Side-chain replacements in a minibinder against a Knr4/Smi1-like protein

The target was a bacterial protein containing a Knr4/Smi1-like domain. Its site was assembled from helices, strands and loops, and mixed aromatic side chains with numerous glutamates.

Target sequence, possibly one domain of the protein: MNKTPFKDFDFSSFWDNNEYAQKYYIGTTPTDGQVKDIENELGYKLPQSYIALIKQCNGGEPVNTCFPTQIPTSWANNHITISGIMGIDKDKPYSLCGEMGNRFWIEEWGYPTIGIAICTTPSAGHDMIFLDYRKCGLAGEPSVVHIDEENDYKITTLAACFEEFIRGLVNSKDFES

Starting binder, 63 residues: MTAREHRQQLRERIRELRASGDLDAFEAWLDELERTAGEDPDPQYVDQFIYDNRKYLEYMRRQ

Backbone model:
Amino acid sequence: MNKTPFKDFDFSSFWDNNEYAQKYYIGTTPTDGQVKDIENELGYKLPQSYIALIKQCNGGEPVNTCFPTQIPTSWANNHITISGIMGIDKDKPYSLCGEMGNRFWIEEWGYPTIGIAICTTPSAGHDMIFLDYRKCGLAGEPSVVHIDEENDYKITTLAACFEEFIRGLVNSKDFES
Amino acid sequence: MTAREHRQQLRERIRELRASGDLDAFEAWLDELERTAGEDPDPQYVDQFIYDNRKYLEYMRRQ
């Protein structure tokens, strides 16, 4: 019944495989047991498209970092930018349950408990990308949102699901003036 | 000073630097932070913090 995530998506140019990404993001390929353990720790079911992504590469920095917005955020008038996509290898600091993962952003940075922090940004914590489970429940298909710590944690919906968000990432050059 | 307190100080400083719009002052501060990063109470966090903010700076200079 479920669609195959990322059908026909070309990952060959998606990731910027650099030394920083290797140090802070890119983990080893997860087993199904490790995925289950992370879901149990988080209290949410992970989207099948996210699972497919991390099985292809378990976290990292994409080449295309920008996502268009219809309304301004503290980042820009017409887009947001991510630094990296967090995987589930807990040995990496930027991972969902790692040292600078979901708990860190919620507890130390005050982000709302609506789901899972999944992308870092170049603001170094002043905005974040979350999976938003508020409308779908703990086991549902979350939307992807921008949360703006500099604007009282204002939430802006980016995409209806994780796959749509990933497919919508565009190059930063599209926004250069 | 604890690692948490230090991370909070970095967070507050970056907010001020971004609000100023002075990209040269921002870069100078990152250069100094990088020079002293090995002595920082949380050097892994500071390394990530510097990297992310240099990407921000590069982005802003191209605007």

The binder faced the site with helices 1 and 3. All structures and binding outcomes described here were computed rather than measured. Each mutant was compared with the parent, meaning the best design up to that point.

Against the target, Q48A made for a far better predicted binder. The helix 3 glutamine had hydrogen-bonded to target Y20 and Y94. Alanine gave up those bonds and nestled against target Y24, Y94 and M100, suggesting that a small nonpolar group fitted there better. This mutant became the parent.

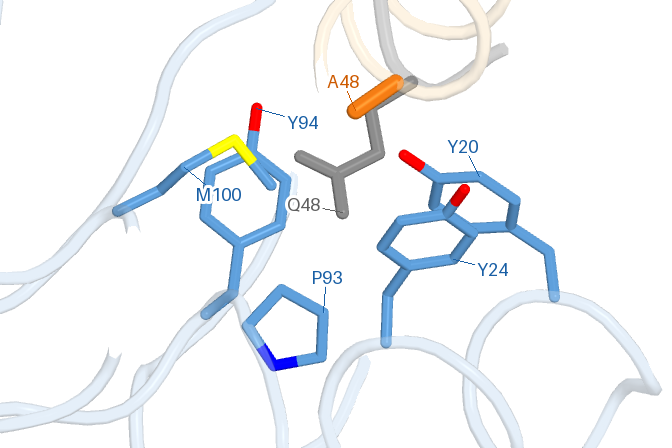
Q48A beside target Y20, Y24, Y94 and M100, with the old side chain gray, the new one orange and target residues blue. The close-ups each come from a single predicted structure, whose polar contacts are dashed; a bond that most other predictions lack is treated as absent in the text.

Our calculations indicated that R7M+R11V+R15H+R62K strongly disfavored complex formation. The three helix 1 arginines had formed salt bridges with target E108, E149 and E150, and binder R62 with target E176. All were lost and the binder shifted, which pointed to a collective role for charge pairing.

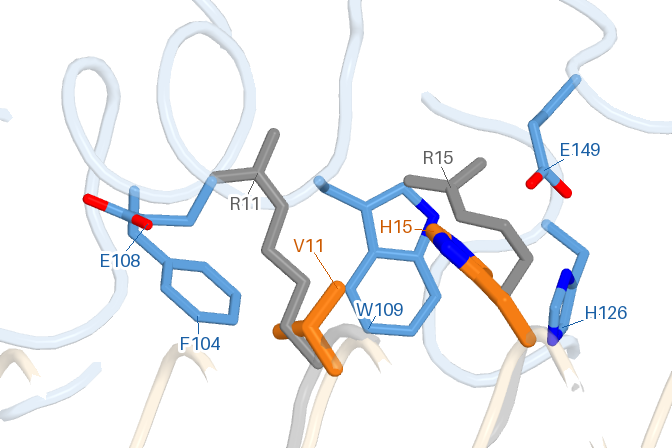
R11V and R15H near target W109, H126 and E149, with the parent laid onto the new pose.

The predicted change in binding for Q44L+D52E+Y56W+E58R was negligible, and the parent was kept. Binder L44 and W56 retained their predecessors' contacts, while position 58 stayed off the target. Binder E52 kept a hydrogen bond to target S83 but lost one to Y94.

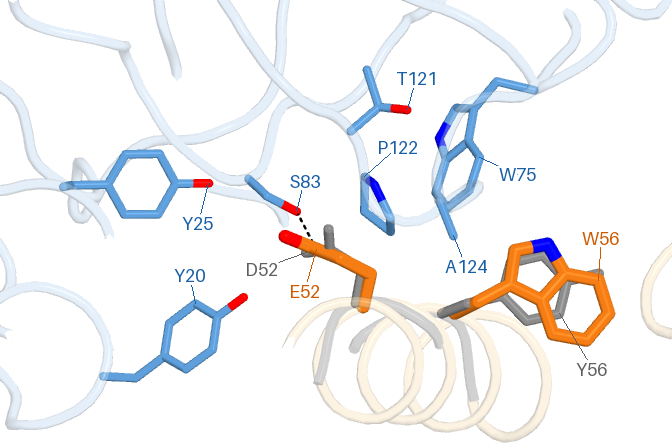
D52E and Y56W near target W75, S83, P122 and A124.

When A48L was modeled, the complex was greatly destabilized. Leucine touched the same target residues as alanine and added P93, but binder Q44 lost its backbone hydrogen bond to target Y24. The extra bulk probably kept helix 3 from seating closely.

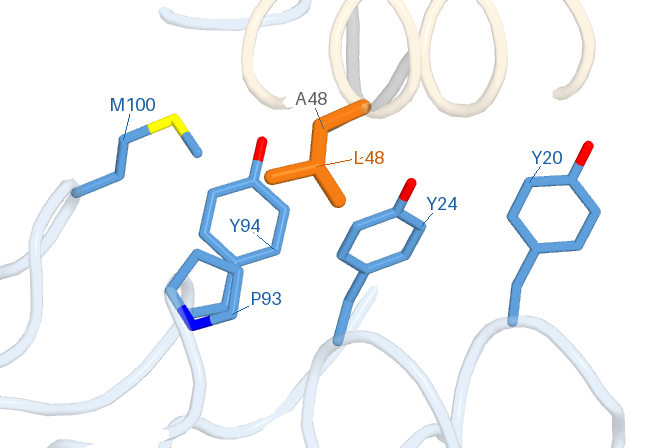
A48L among target Y24, P93, Y94 and M100.

Y51W made for an essentially unchanged binder in the predictions and was not retained. Like tyrosine, tryptophan on helix 3 lay against target Y20 and hydrogen-bonded to target E61. Either aromatic hydrogen-bond donor apparently served.

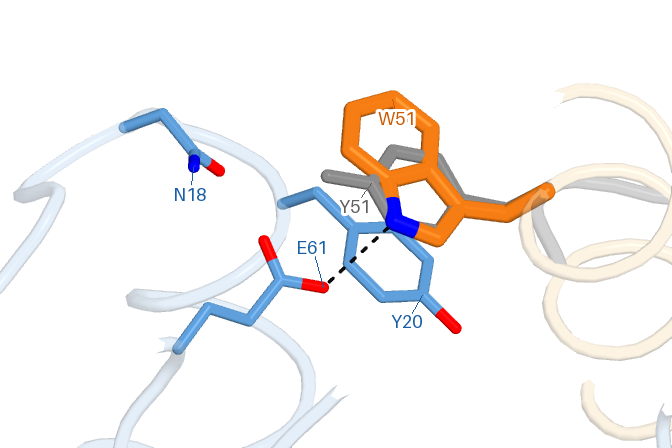
Y51W beside target N18, Y20 and E61.

Calculations indicated that F26I+D40A+D47E+Y56W favored complex formation. The longer acid at binder position 47 added a salt bridge to target K23 while keeping its hold on Y24, and binder W56 reached target S123 as well as W75 and P122. Positions 26, in helix 2, and 40, in a loop, made no lasting contact. No single replacement could be credited, and all four passed into the new parent.

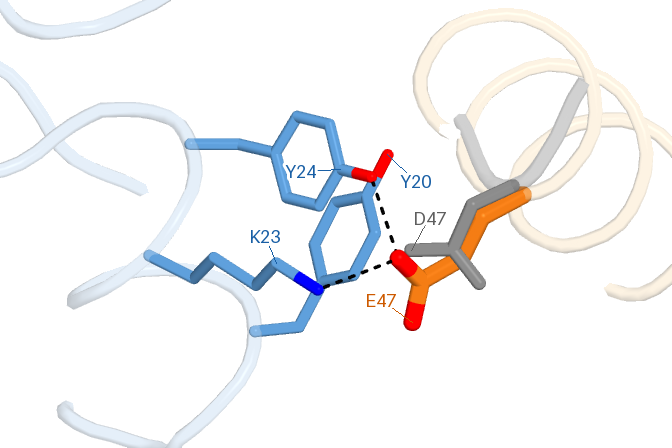
D47E beside target Y20, K23 and Y24.

For R4S+R11F+Y45M+E47I, the predicted change in binding was a large decrease. Binder R11 had paired with target E149 and hydrogen-bonded to E108, W109, H126 and Y153, a network that phenylalanine exchanged for packing alone. Binder S4 and I47 only grazed the target, and M45 lacked the tyrosine's contact with target F104, so several losses may have contributed.

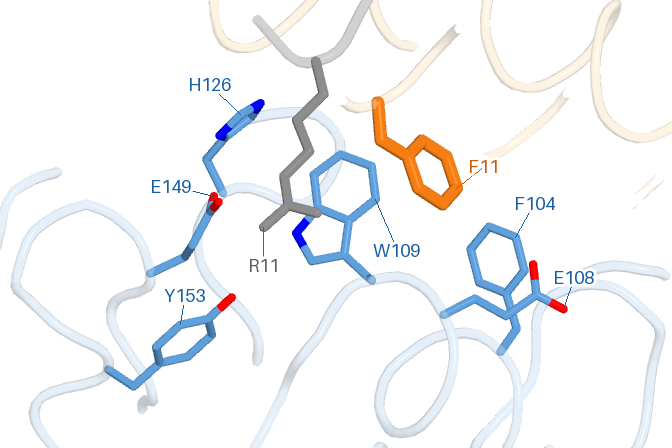
R11F among target F104, E108, W109, H126, E149 and Y153.

When D52E was modeled alone, the complex was essentially unaffected, and aspartate stayed. Both acids hydrogen-bonded to target S83 and rested on P122 and A124. Glutamate also bonded to target Y25, without evident benefit.

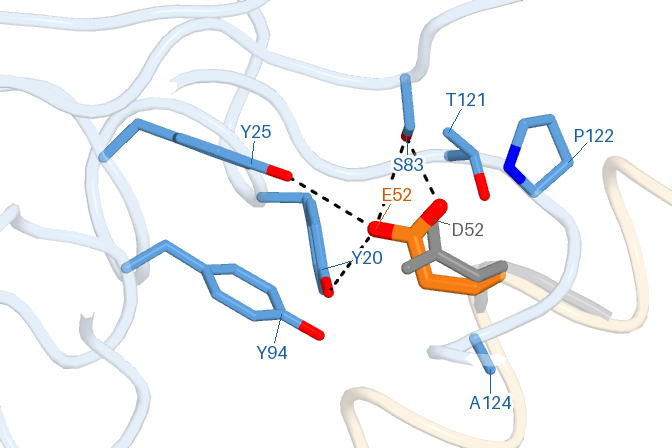
D52E near target Y25, S83, P122 and A124.

Against the target, R4E+D52I+W56Y+M60R made for a worse predicted binder. Binder E4 set a negative charge beside target E108, I52 could not hydrogen-bond to target S83, and Y56 fell short of target S123. Together these plausibly outweighed a new bond from binder R60 to the backbone of target W75.

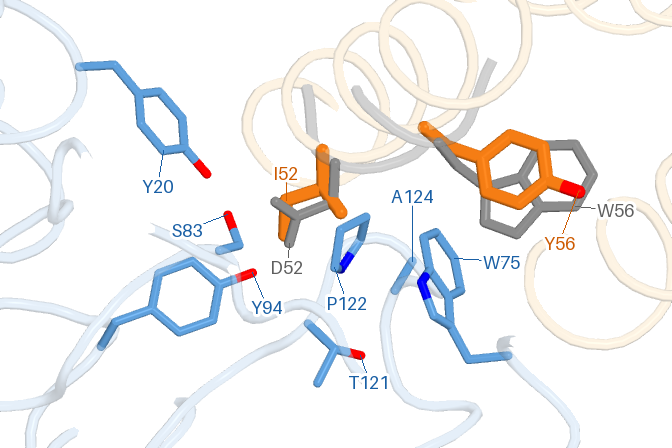
D52I and W56Y near target W75, S83, T121 and P122.

Our calculations indicated that A48I disfavored complex formation. Isoleucine added target P93 and M100 to alanine's contacts with Y24 and Y94, but helix 1 lost contacts with target F104 and H126. As with glutamine and leucine, a side chain larger than alanine seemed hard to accommodate.

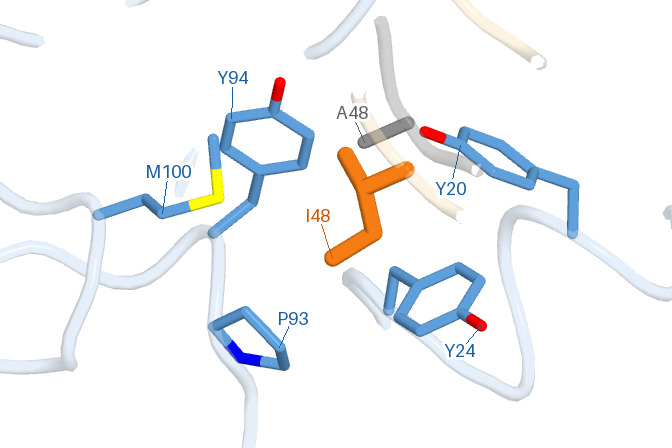
A48I among target Y24, P93, Y94 and M100.

Predicted binding fell sharply with R11Q+R18M+E47Y+R62M. Binder Q11 still met target W109 and H126, but lacked the charge to pair with E149. The other replacements removed contact with target S123 and salt bridges to target K23 and E176. Loss of polar pairing was again a likely cause.

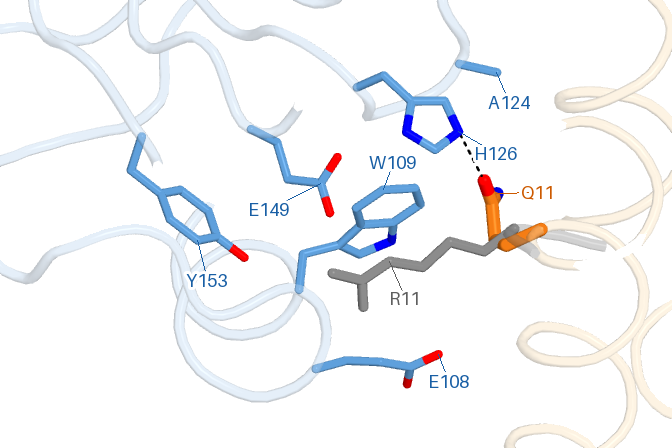
R11Q near target W109, H126, E149 and Y153.

When D52E+K55L+E58R+M60R was modeled, the complex was about as stable as before, and the parent stood. Binder position 55 traded a salt bridge with target E61 for packing against S83 and P122. Binder E52 and R60 added hydrogen bonds to target Y25 and the W75 backbone, respectively, while binder R58 remained free. Gains and losses may have balanced.

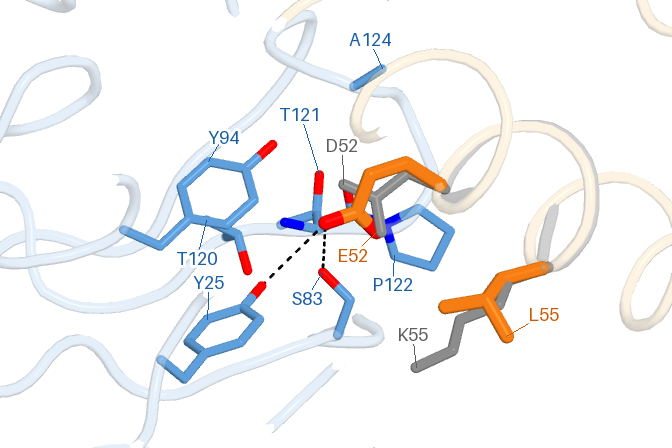
D52E and K55L near target Y25, S83 and P122.

Y51L made for a weaker binder in the model. Leucine still touched target Y20 but lost both the packing and the hydrogen bond with target E61. Since tryptophan had preserved these, hydrophobicity alone appeared insufficient here.

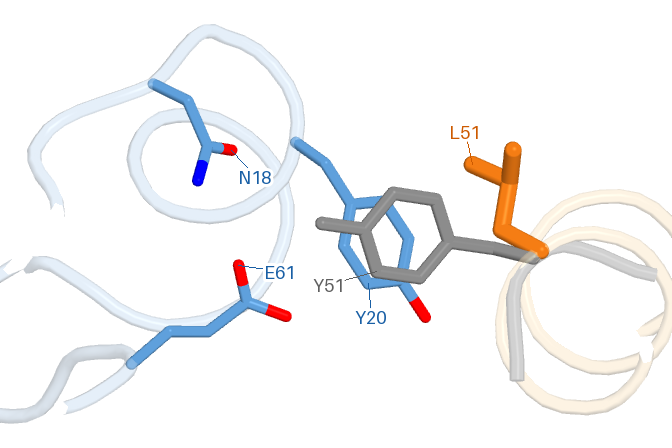
Y51L beside target N18, Y20 and E61.

Calculations indicated that E47I was neutral toward complex formation, and glutamate was kept. Isoleucine leaned on target Y24 but gave up the hydrogen bond to it and the salt bridge to target K23. That bridge therefore seemed dispensable, and E47I alone was unlikely to explain the result for R4S+R11F+Y45M+E47I.

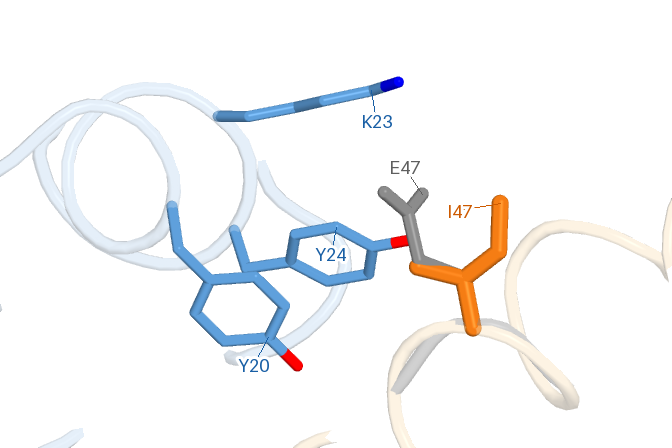
E47I beside target Y20, K23 and Y24.

The computed effect of E47N+Y51T+D52I+K55L on binding was a large decrease. Helix 3 lost its polar links to target K23, E61 and S83, and the binder docked differently, with I52 against target Y94, M100, W105 and W109. Those links may jointly have held the helix in register.

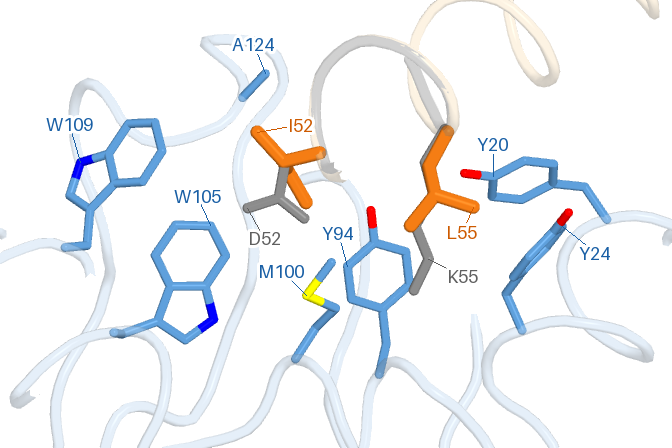
D52I and K55L near target Y24, Y94, M100 and W105, with the parent laid onto the new pose.

When R7K was modeled, the complex was little affected, and arginine remained. Lysine preserved the packing of helix 1 on target F104 but not the salt bridge to target E108. Binder R4 took up that pairing, perhaps compensating.

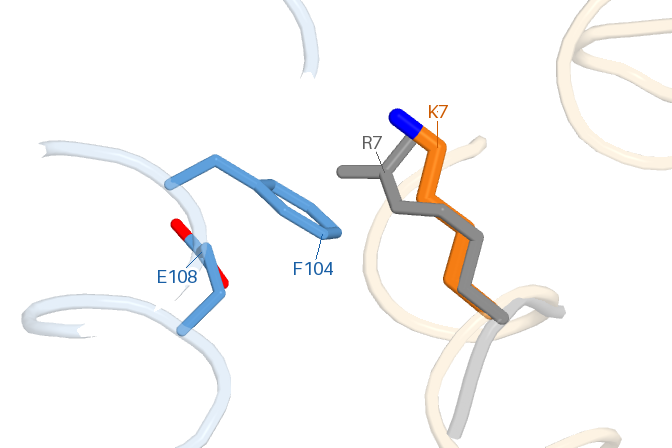
R7K beside target F104 and E108.

Against the target, Q9A+Q44E+W56Y+Q63R made for a comparable predicted binder and was not carried forward. Binder E44 kept its contacts with target Y24 and P93 but lost the bond to E99, and binder Y56 no longer reached target S123. Binder R63 bonded to the backbone of target W75, while position 9 lay outside the interface.

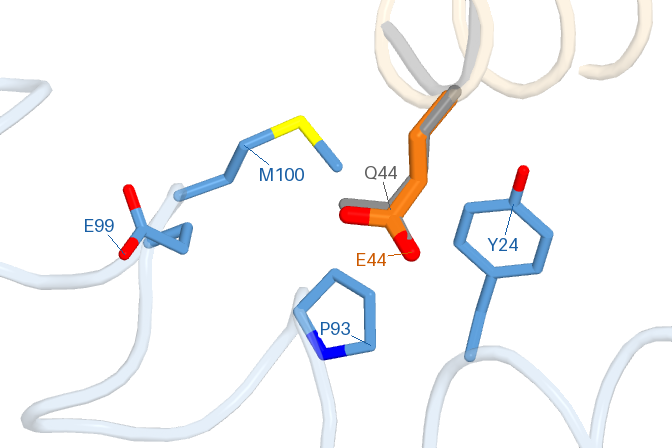
Q44E near target Y24, P93, E99 and M100.

Our calculations indicated that R4H+R15N+Y45M+D52R strongly disfavored complex formation. The replacements removed the arginine paired with target E149 and E150, reversed the charge beside target S83, and altered side chains resting on target M100, F104 and E108. No reliable arrangement of the complex emerged, so new contacts could not explain the result.

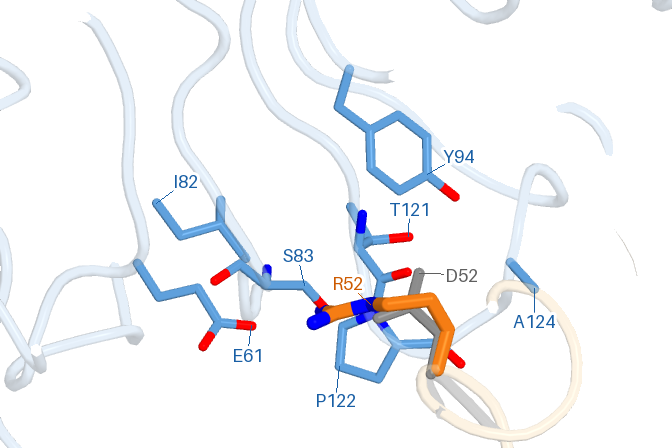
D52R near target E61, S83, Y94 and P122, with the mutant laid onto the parent's pose.

The best design overall carried F26I+D40A+D47E+Q48A+Y56W. It was predicted to bind far better than the starting binder, and its interface was modeled with confidence.

Its sequence: MTAREHRQQLRERIRELRASGDLDAIEAWLDELERTAGEAPDPQYVEAFIYDNRKWLEYMRRQ

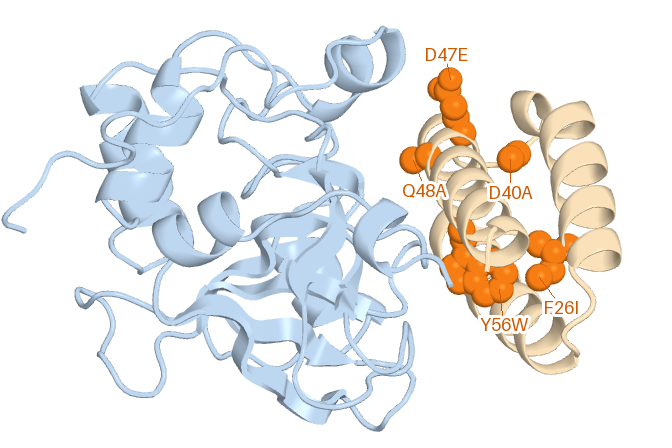
The final complex, with the target pale blue, the binder pale orange and side chains that differ from the start as orange spheres.

On binder helix 1, the predictions favored arginines facing the target's acidic patch: R11 for its network around target W109, H126 and E149, and R15 for target E149 and E150. Every mutant replacing either fared far worse, although neither was replaced alone. Lysine sufficed at position 7.

On helix 3, they favored alanine at 48, against target Y24 and Y94, and an aromatic hydrogen-bond donor at 51, against target Y20 and E61. Either acid suited binder position 52, beside target S83, and tyrosine or tryptophan suited 56, against target W75 and P122. Binder positions 44, 47, 55, 58 and 60 tolerated some variation. The clearest things to avoid were bulk at 48 and leucine at 51. Combined replacements also argued, less directly, against an acid at 4, methionine at 45, isoleucine or arginine at 52, and stripping several polar contacts at once.